Student: The target is a thioredoxin-like fold domain-containing protein from the Parcubacteria group.

Target sequence: MITIQFVTVPGCHECAKAKKIFEELKPQYPEMQITEIDVTSPEGMTLVQKYGIFSSPGIIVNGELFSTGALKKDEFIKKLDELRK

Starting minibinder: NSKEEKEKMVVVIEEVEKMFRLYRKKDKKKVYKQARKIRRLARKVGSKEFRVFAKLAIRGILFAVENPEEVDDESFDGMERHFLILLRKVVSQ

Backbone model:
């Protein structure tokens, strides 16, 4: 099981790009469970402070900050492959 | 938040907006100077949550200054949106 917390801001271009990457990869990685969290929600503001998220989107994989800002597809795939075991 | 606290926060937000603009003008010296100004003003704000978000905004902009290949224009615009919405949310509380 791969749990992804996806911290977003409305109107964010990099968030939209990351969402497309998730949609493209979902058939190949059905074990991904993605929860989208608005940055200004109580949960979002807590995550920003907890993980030091300094740009959007913030992507947290299994409780570990993976990236902020532009999601790099190749690096993300490597992370998913590592967690598959 | 009291009216006085909100006024302090608004001043800080204006200076953060200026820091984003200075980065886009590629004026690195003024970006560092602006970071020091924001830190000084933010220390006077009572809300810890606000101070943390202001501090993170500074760190994000300085990361972009020091690592321009890691932060393109779209990512930088996203960073600005990220922090301004957070800072303004605290003001409205």
């Amino acid at each position: 099981m791969i749990t992804i917390q996806f911290v977003t801001v409305p109107g964010c271009h990099e968030c939209a790009k990351a969402k497309k990457i998730f949609e493209e990869l979902k058939p190949q990685y059905p074990e991904m469970q993605i929860t989208e969290i608005d940055v200004t929600s109580p949960e979002g503001m807590t995550l920003v402070q907890k993980y030091g998220i300094f740009s959007s989107p913030g992507i947290i994989v299994n409780g570990e900050l993976f990236s902020t800002g532009a999601l790099k597809k190749d690096e993300f795939i490597k992370k998913l492959d590592e967690l598959r075991k | 938040n009291s009216k006085e606290e909100k006024e302090k926060m608004v001043v800080v937000i204006e200076e953060v907006e200026k820091m984003f603009r200075l980065y886009r003008k590629k004026d690195k010296k003024k970006v560092y100077k602006q970071a020091r100004k924001i830190r000084r003003l933010a220390r006077k704000v009572g809300s810890k949550e606000f101070r943390v978000f202001a501090k993170l905004a500074i760190r994000g902009i300085l990361f972009a200054v020091e690592n321009p290949e890691e932060v393109d224009d779209e990512s930088f615009d996203g960073m600005e949106r990220h922090f301004l919405i957070l800072l303004r949310k605290v003001v409205s509380q």

Tutor: The structures and binding outcomes here are all predictions, with no experimental measurements behind them.

Student: How would you describe the impact of H82L on binding?

Tutor: Positive, according to the prediction. In the binder's fourth helix, His82 lies against target Ile53, Phe54 and Ser55, and hydrogen-bonds to Ser56 and the Ile53 backbone. Leucine gives up those bonds, keeps Phe54 and Ser55, and reaches target Val9 and Val39. A nonpolar side chain probably suits these valines better than a polar ring does. This variant becomes the reference, the design that a new variant is built on and compared with.

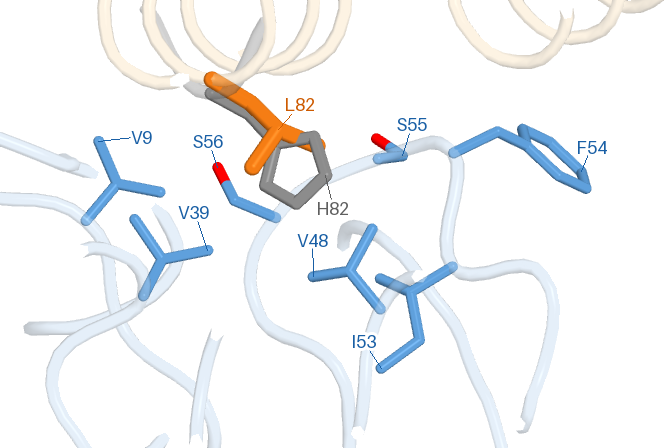
H82L, with the old side chain in gray, the new one in orange, and target residues including Val9, Val39, Phe54 and Ser55 in blue. Dashes in these pictures mark polar contacts in a single prediction; only those that persist from model to model count as bonds in the text.

Student: Does K55N/L82F give the target a stronger partner than the reference?

Tutor: No, a weaker one is predicted. Binder position 55 makes no lasting target contact as lysine or asparagine. Binder Phe82 still meets target Val9 and Val39, but trades Phe54 and Ser55 for Val48, Ile53 and Ser56. The ring may fit less comfortably than leucine, although the two substitutions cannot be judged separately. Leu82 stays.

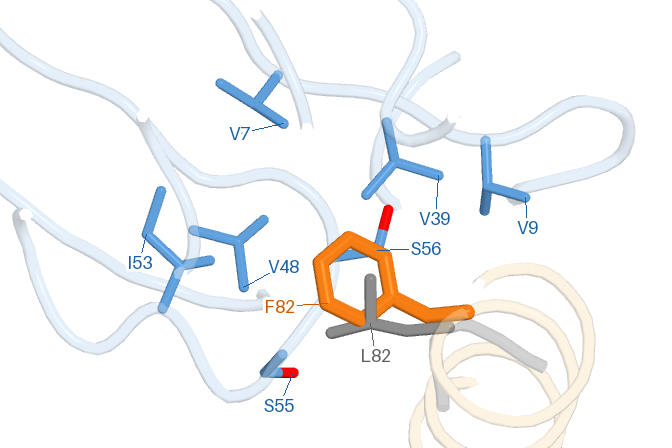
L82F among target residues including Val9, Val39, Val48, Ile53 and Ser56.

Student: Up, down or flat: how does K30A affect binding?

Tutor: Flat, in the model. Binder position 30 is in the second helix, where neither lysine nor alanine keeps in touch with the target. A new contact between binder Arg81 and target Gly11 brings no evident benefit, and the reference is unchanged.

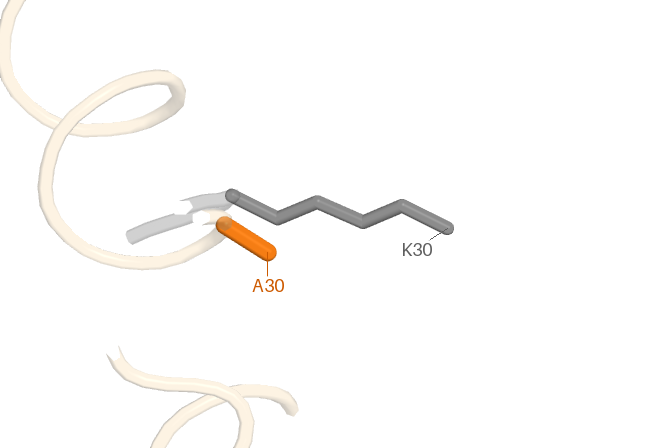
K30A, with no target residue near enough to be drawn.

Student: Suppose I say F63W would impair recognition of the target. True?

Tutor: Not true; predicted recognition holds steady. Phe63, in the binder's third helix, rests against target Phe54, and tryptophan does the same. Either aromatic side chain seems able to supply this contact, with no clear reward for the larger one. The reference keeps Phe63.

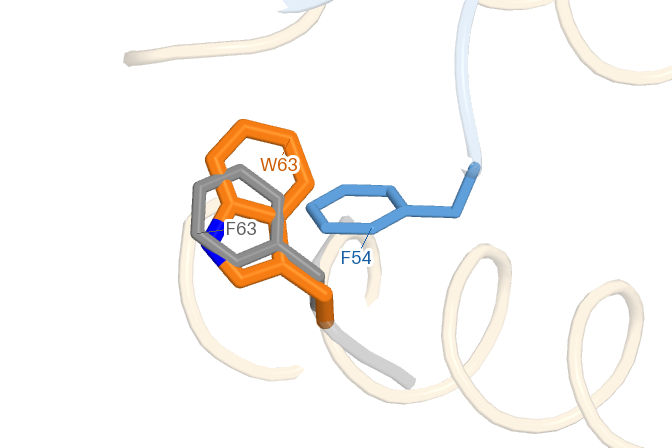
F63W beside target Phe54.

Student: Does V52Y improve binding to the target?

Tutor: No, it makes predicted binding worse. Val52, in the binder's third helix, touches target Gln49. Tyrosine keeps that contact and adds a hydrogen bond to the Gln49 backbone, but binder Leu56 loses its contact with target Val48. An added hydrogen bond may not repay disturbed nonpolar packing nearby. Val52 stays.

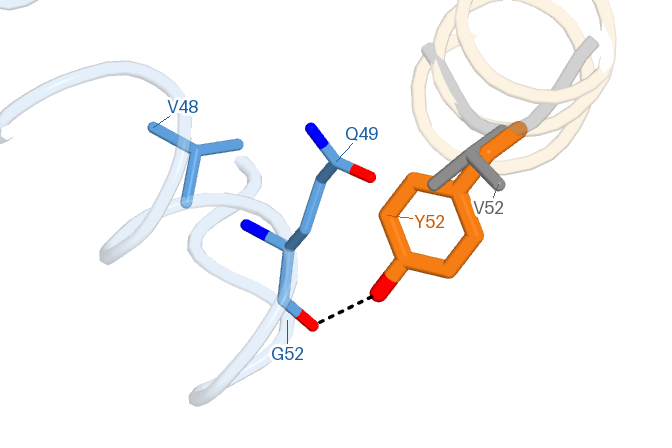
V52Y near target Val48, Gln49 and Gly52.

Student: What impact does I85F have on binding?

Tutor: Strongly negative, by the prediction. Ile85, in the binder's fourth helix, only grazes target Val9, Pro10 and Thr40, while phenylalanine presses against them. The contacts alone don't explain the loss, though the ring may be too bulky for the helix to sit well. The variant is set aside.

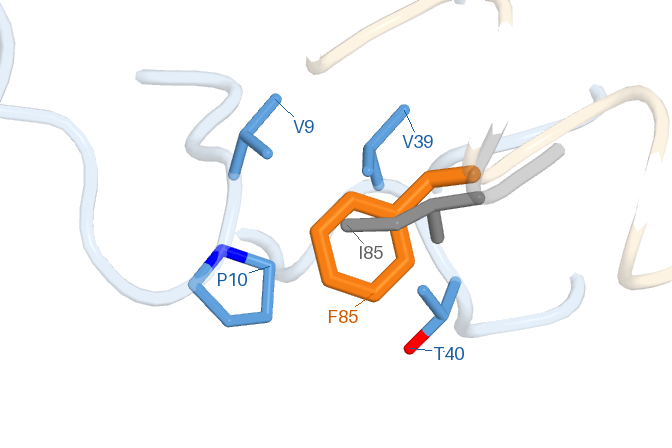
I85F with target Val9, Pro10, Val39 and Thr40.

Student: Would E74H/I85A make a stronger partner than the reference?

Tutor: Yes, a stronger partner is predicted. Glu74, in the binder's fourth helix, hydrogen-bonds to target His13 and forms a salt bridge with Lys17, but also lies near the target's negatively charged Glu14. Histidine rests on His13, giving up both the bonds and the repulsion. Binder Ala85 just brushes target Val9, Val39 and Thr40. Relief of charge repulsion, reduced bulk or both could be responsible. Both substitutions enter the reference.

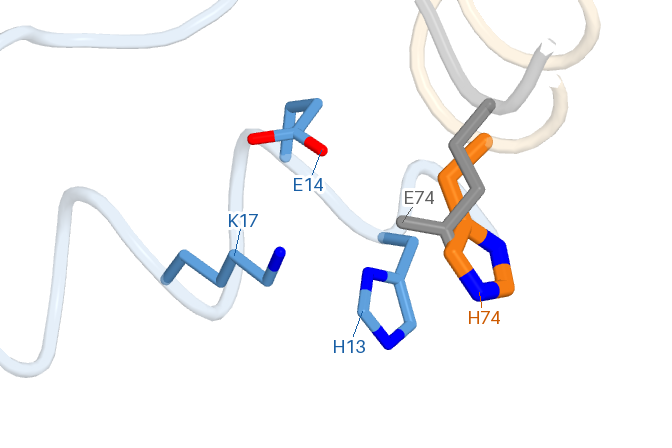
E74H with target His13, Glu14 and Lys17.

Student: Is binding up, down or flat with H74Y/L82V?

Tutor: Down sharply, in the model. Binder Tyr74 touches target Glu14 as well as His13. At binder position 82, leucine now contacts target Val39, Ser55 and Ser56, whereas valine meets Val9 and Ser56. Valine is shorter and less suited to a helix, which could explain the drop, but the tyrosine may contribute. Neither is kept.

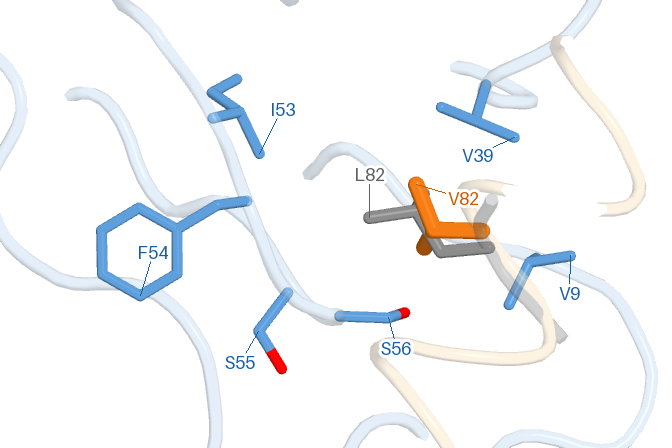
L82V among target residues including Val9, Val39, Ser55 and Ser56.

Student: F53I/G60P would impair recognition of the target. True?

Tutor: True, predicted recognition is badly impaired. Phe53, in the binder's third helix, spans target Met45, Val48 and Gln49; isoleucine scarcely reaches Met45. Binder Pro60 makes fuller contact with target Phe54 than glycine does, but proline tends to disrupt a helix. Binder Leu56 also loses target Val48 and Gly52. Either substitution could unsettle this helix's packing, and the reference stands.

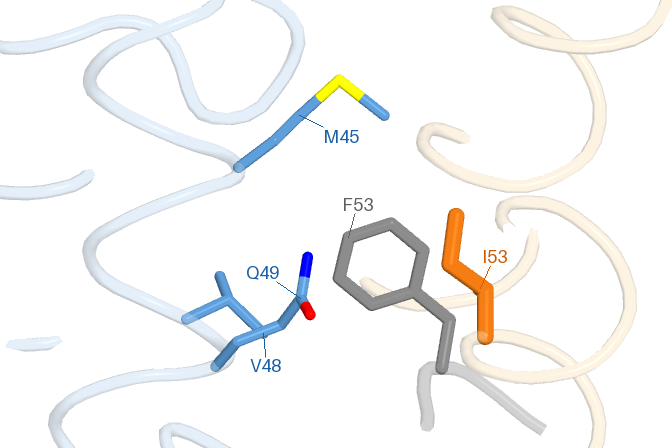
F53I facing target Met45, Val48 and Gln49.

Student: Does K89L improve binding?

Tutor: No, computed binding is far worse. Lys89, in the binder's fourth helix, lies along target Thr40 and Met45, and so does leucine. Elsewhere, binder Arg81 loses target Val9 and binder Leu82 changes partners, but the contacts offer no clear reason for so large a loss. Lys89 stays.

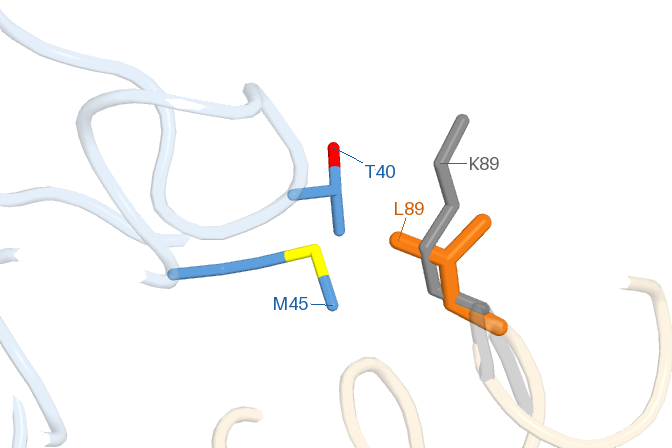
K89L beside target Thr40 and Met45.

Student: How would you describe the effect of L86F?

Tutor: Very negative, the prediction suggests. Leu86, in the binder's fourth helix, nestles against target Val39 and Val48. With phenylalanine, the binder cannot be placed reliably on the target, so there are no new contacts to interpret. The space by those valines may accommodate leucine but not a rigid ring. Leu86 is retained.

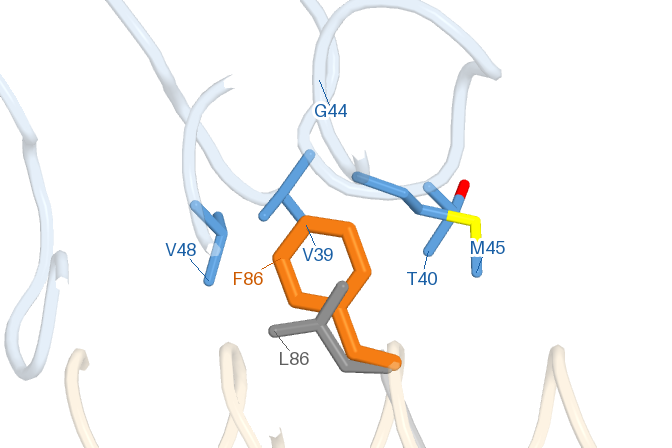
L86F overlaid on the reference pose, near target Val39, Thr40, Met45 and Val48.

Student: Does the target get a stronger partner with G60F/R81L?

Tutor: No, a much weaker one is expected. Binder Gly60 lies just within reach of target Phe54. Arg81, in the binder's fourth helix, contacts target Val9 and Gly11 and hydrogen-bonds to the Gly11 backbone. The variant has no dependable modelled placement. Leucine's side chain cannot make that bond, and phenylalanine might crowd Phe54, but their shares of the loss are unknown. Neither is carried forward.

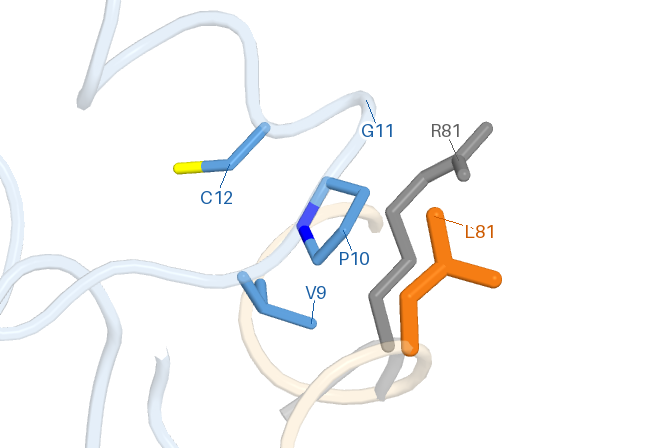
R81L overlaid on the reference pose, with target Val9, Pro10, Gly11 and Cys12.

Student: Up, down or flat for D72H/F83W?

Tutor: Predicted binding goes well down. Asp72, in a binder loop, sits near the like charge of target Glu14; histidine there has no stable target contact. In the binder's fourth helix, Phe83 leans on target Phe54, and tryptophan adds target Val48 and a hydrogen bond to the Phe54 backbone. Meanwhile binder Leu56 loses target Val48 and Gly52. Tryptophan may be displacing the neighbouring helix, though its effect isn't isolated. The reference is unchanged.

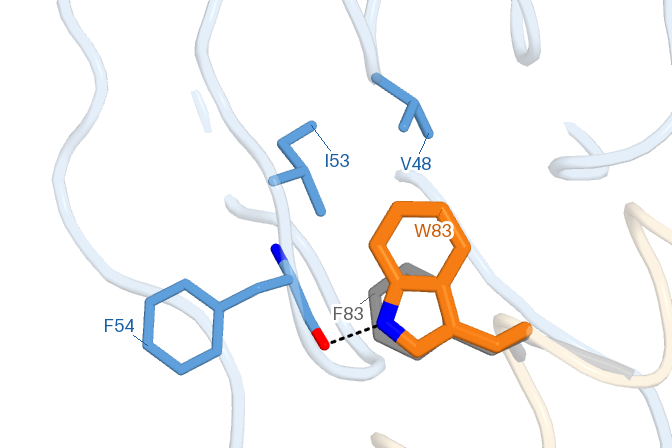
F83W with target Val48, Ile53 and Phe54.

Student: Is it true that L56D would impair recognition?

Tutor: True, and severely so in the model. Leu56, in the binder's third helix, covers target Val48 and Gly52, while aspartate finds no steady partner. Binder Phe53 also loses target Val48, and binder Phe63 loses target Phe54. A short, charged side chain seems a poor match for this nonpolar patch. Leu56 stays.

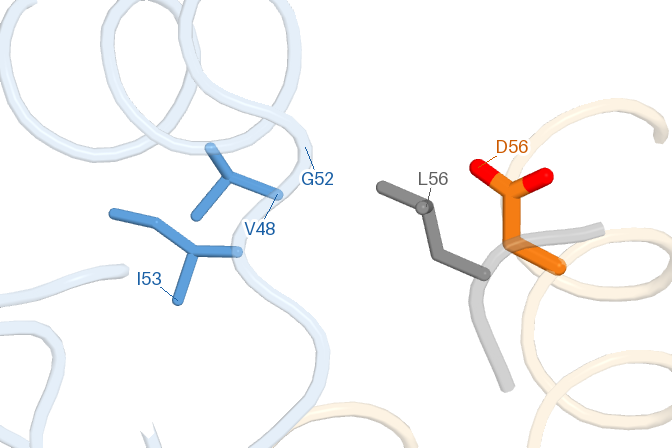
L56D near target Val48, Gly52 and Ile53.

Student: Does F83N improve binding to the target?

Tutor: Yes, predicted binding improves. Binder Asn83 replaces the ring's packing against target Phe54 with a hydrogen bond to that residue's backbone, and binder Leu82 regains contact with Phe54. Tryptophan makes such a bond too, so the advantage may lie in satisfying the backbone with a compact side chain that leaves its neighbours room. F83N joins the reference.

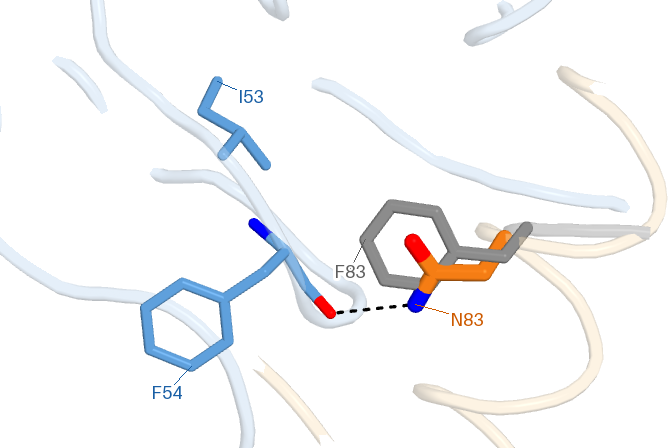
F83N beside target Ile53 and Phe54.

Student: What is the impact of L56R on binding?

Tutor: Heavily negative, as computed. Binder Arg56 hydrogen-bonds to the backbone of target Val48 and Ile53, replacing leucine's packing against Val48 and Gly52. Binder Phe53 loses target Val48, and binder Arg59 loses target Phe54. Since both charges fare badly at position 56, the likely need is for nonpolar packing. The reference keeps leucine.

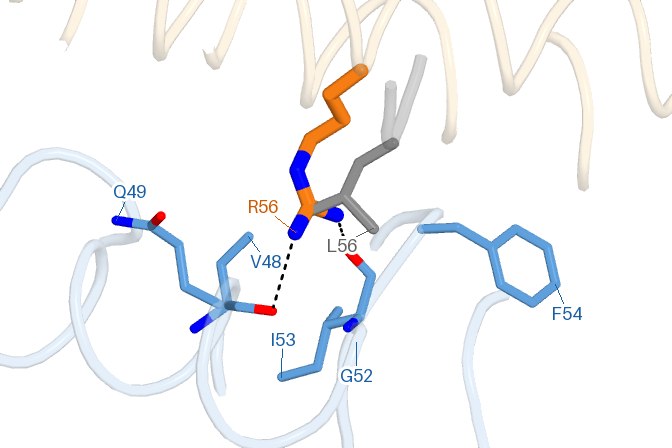
L56R among target residues including Val48, Gly52 and Ile53.

Student: Is G60L/N83W a stronger partner for the target than the reference?

Tutor: No, it is predicted to be far weaker. Binder Leu60 presses on target Phe54, which glycine only skims. Binder Trp83 keeps the hydrogen bond to the Phe54 backbone and reaches target Val48, but binder Phe53 loses target Val48 and Gln49. Added bulk at either position could be pushing the third helix out of place. Neither substitution is adopted.

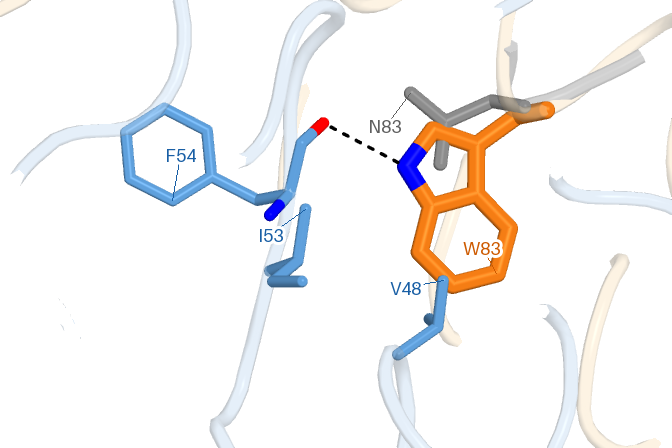
N83W with target Val48, Ile53 and Phe54.

Student: Does N83Y send binding up, down or leave it flat?

Tutor: Down a long way, in the prediction. Binder Tyr83 lies against target Phe54 and bonds to the backbone of Ile53 instead of Phe54. Binder Leu56 loses target Val48 and Gly52, and binder Arg59 loses Phe54. This single substitution supports the idea that a large ring here interferes with the third helix. Asn83 stays.

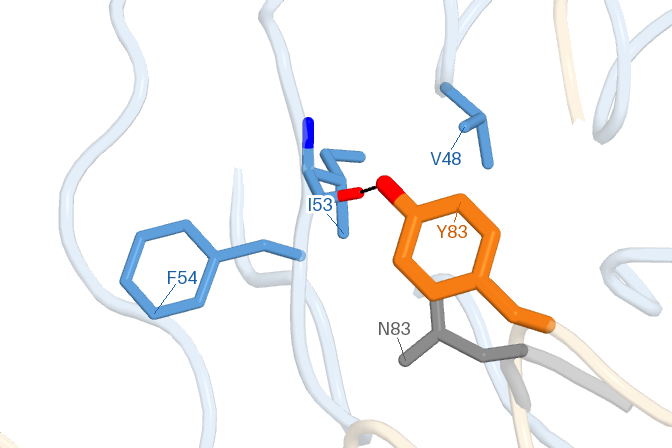
N83Y near target Val48, Ile53 and Phe54.

Student: Which design comes out best overall?

Tutor: The one carrying E74H/H82L/F83N/I85A. It is predicted to bind far better than the starting design, and its interface is modelled with confidence.

Final sequence: NSKEEKEKMVVVIEEVEKMFRLYRKKDKKKVYKQARKIRRLARKVGSKEFRVFAKLAIRGILFAVENPEEVDDHSFDGMERLNLALLRKVVSQ

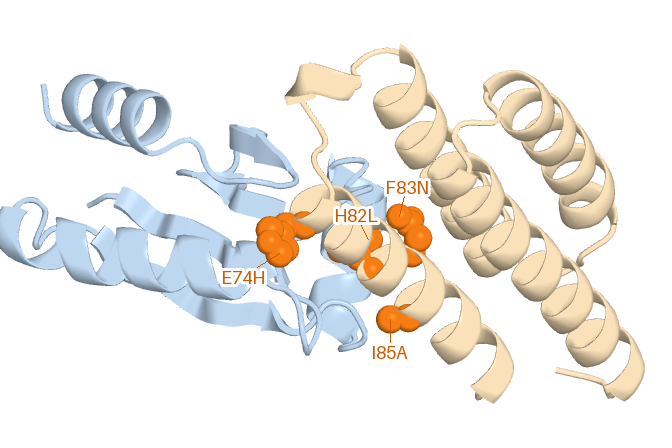
The whole final complex, with the target in pale blue, the binder in pale orange and the side chains that differ from the start as orange spheres.

Student: What does this target want from a binder?

Tutor: The predictions favor nonpolar side chains of well-matched size. On the binder's third helix, Phe53 covers target Met45, Val48 and Gln49, Leu56 covers target Val48 and Gly52, and an aromatic residue at 63 meets target Phe54. On the fourth helix, leucines at 82 and 86 sit against target Val39.

Around that packing, the favored design bonds to the target's backbone, with compact binder Asn83 reaching Phe54 and binder Arg81 reaching Pro10 and Gly11. It keeps binder Lys89 along target Thr40 and Met45. Binder His74, near target Glu14, and a small Ala85 are favored as a pair.

The predictions argue against charge at binder position 56, leucine at 89, and large rings at 52, 83, 85 or 86. Replacing binder Gly60 also looks risky, though that evidence comes only from paired substitutions. Extra contacts or hydrogen bonds are not favored when they cost binder Phe53 or Leu56 its packing.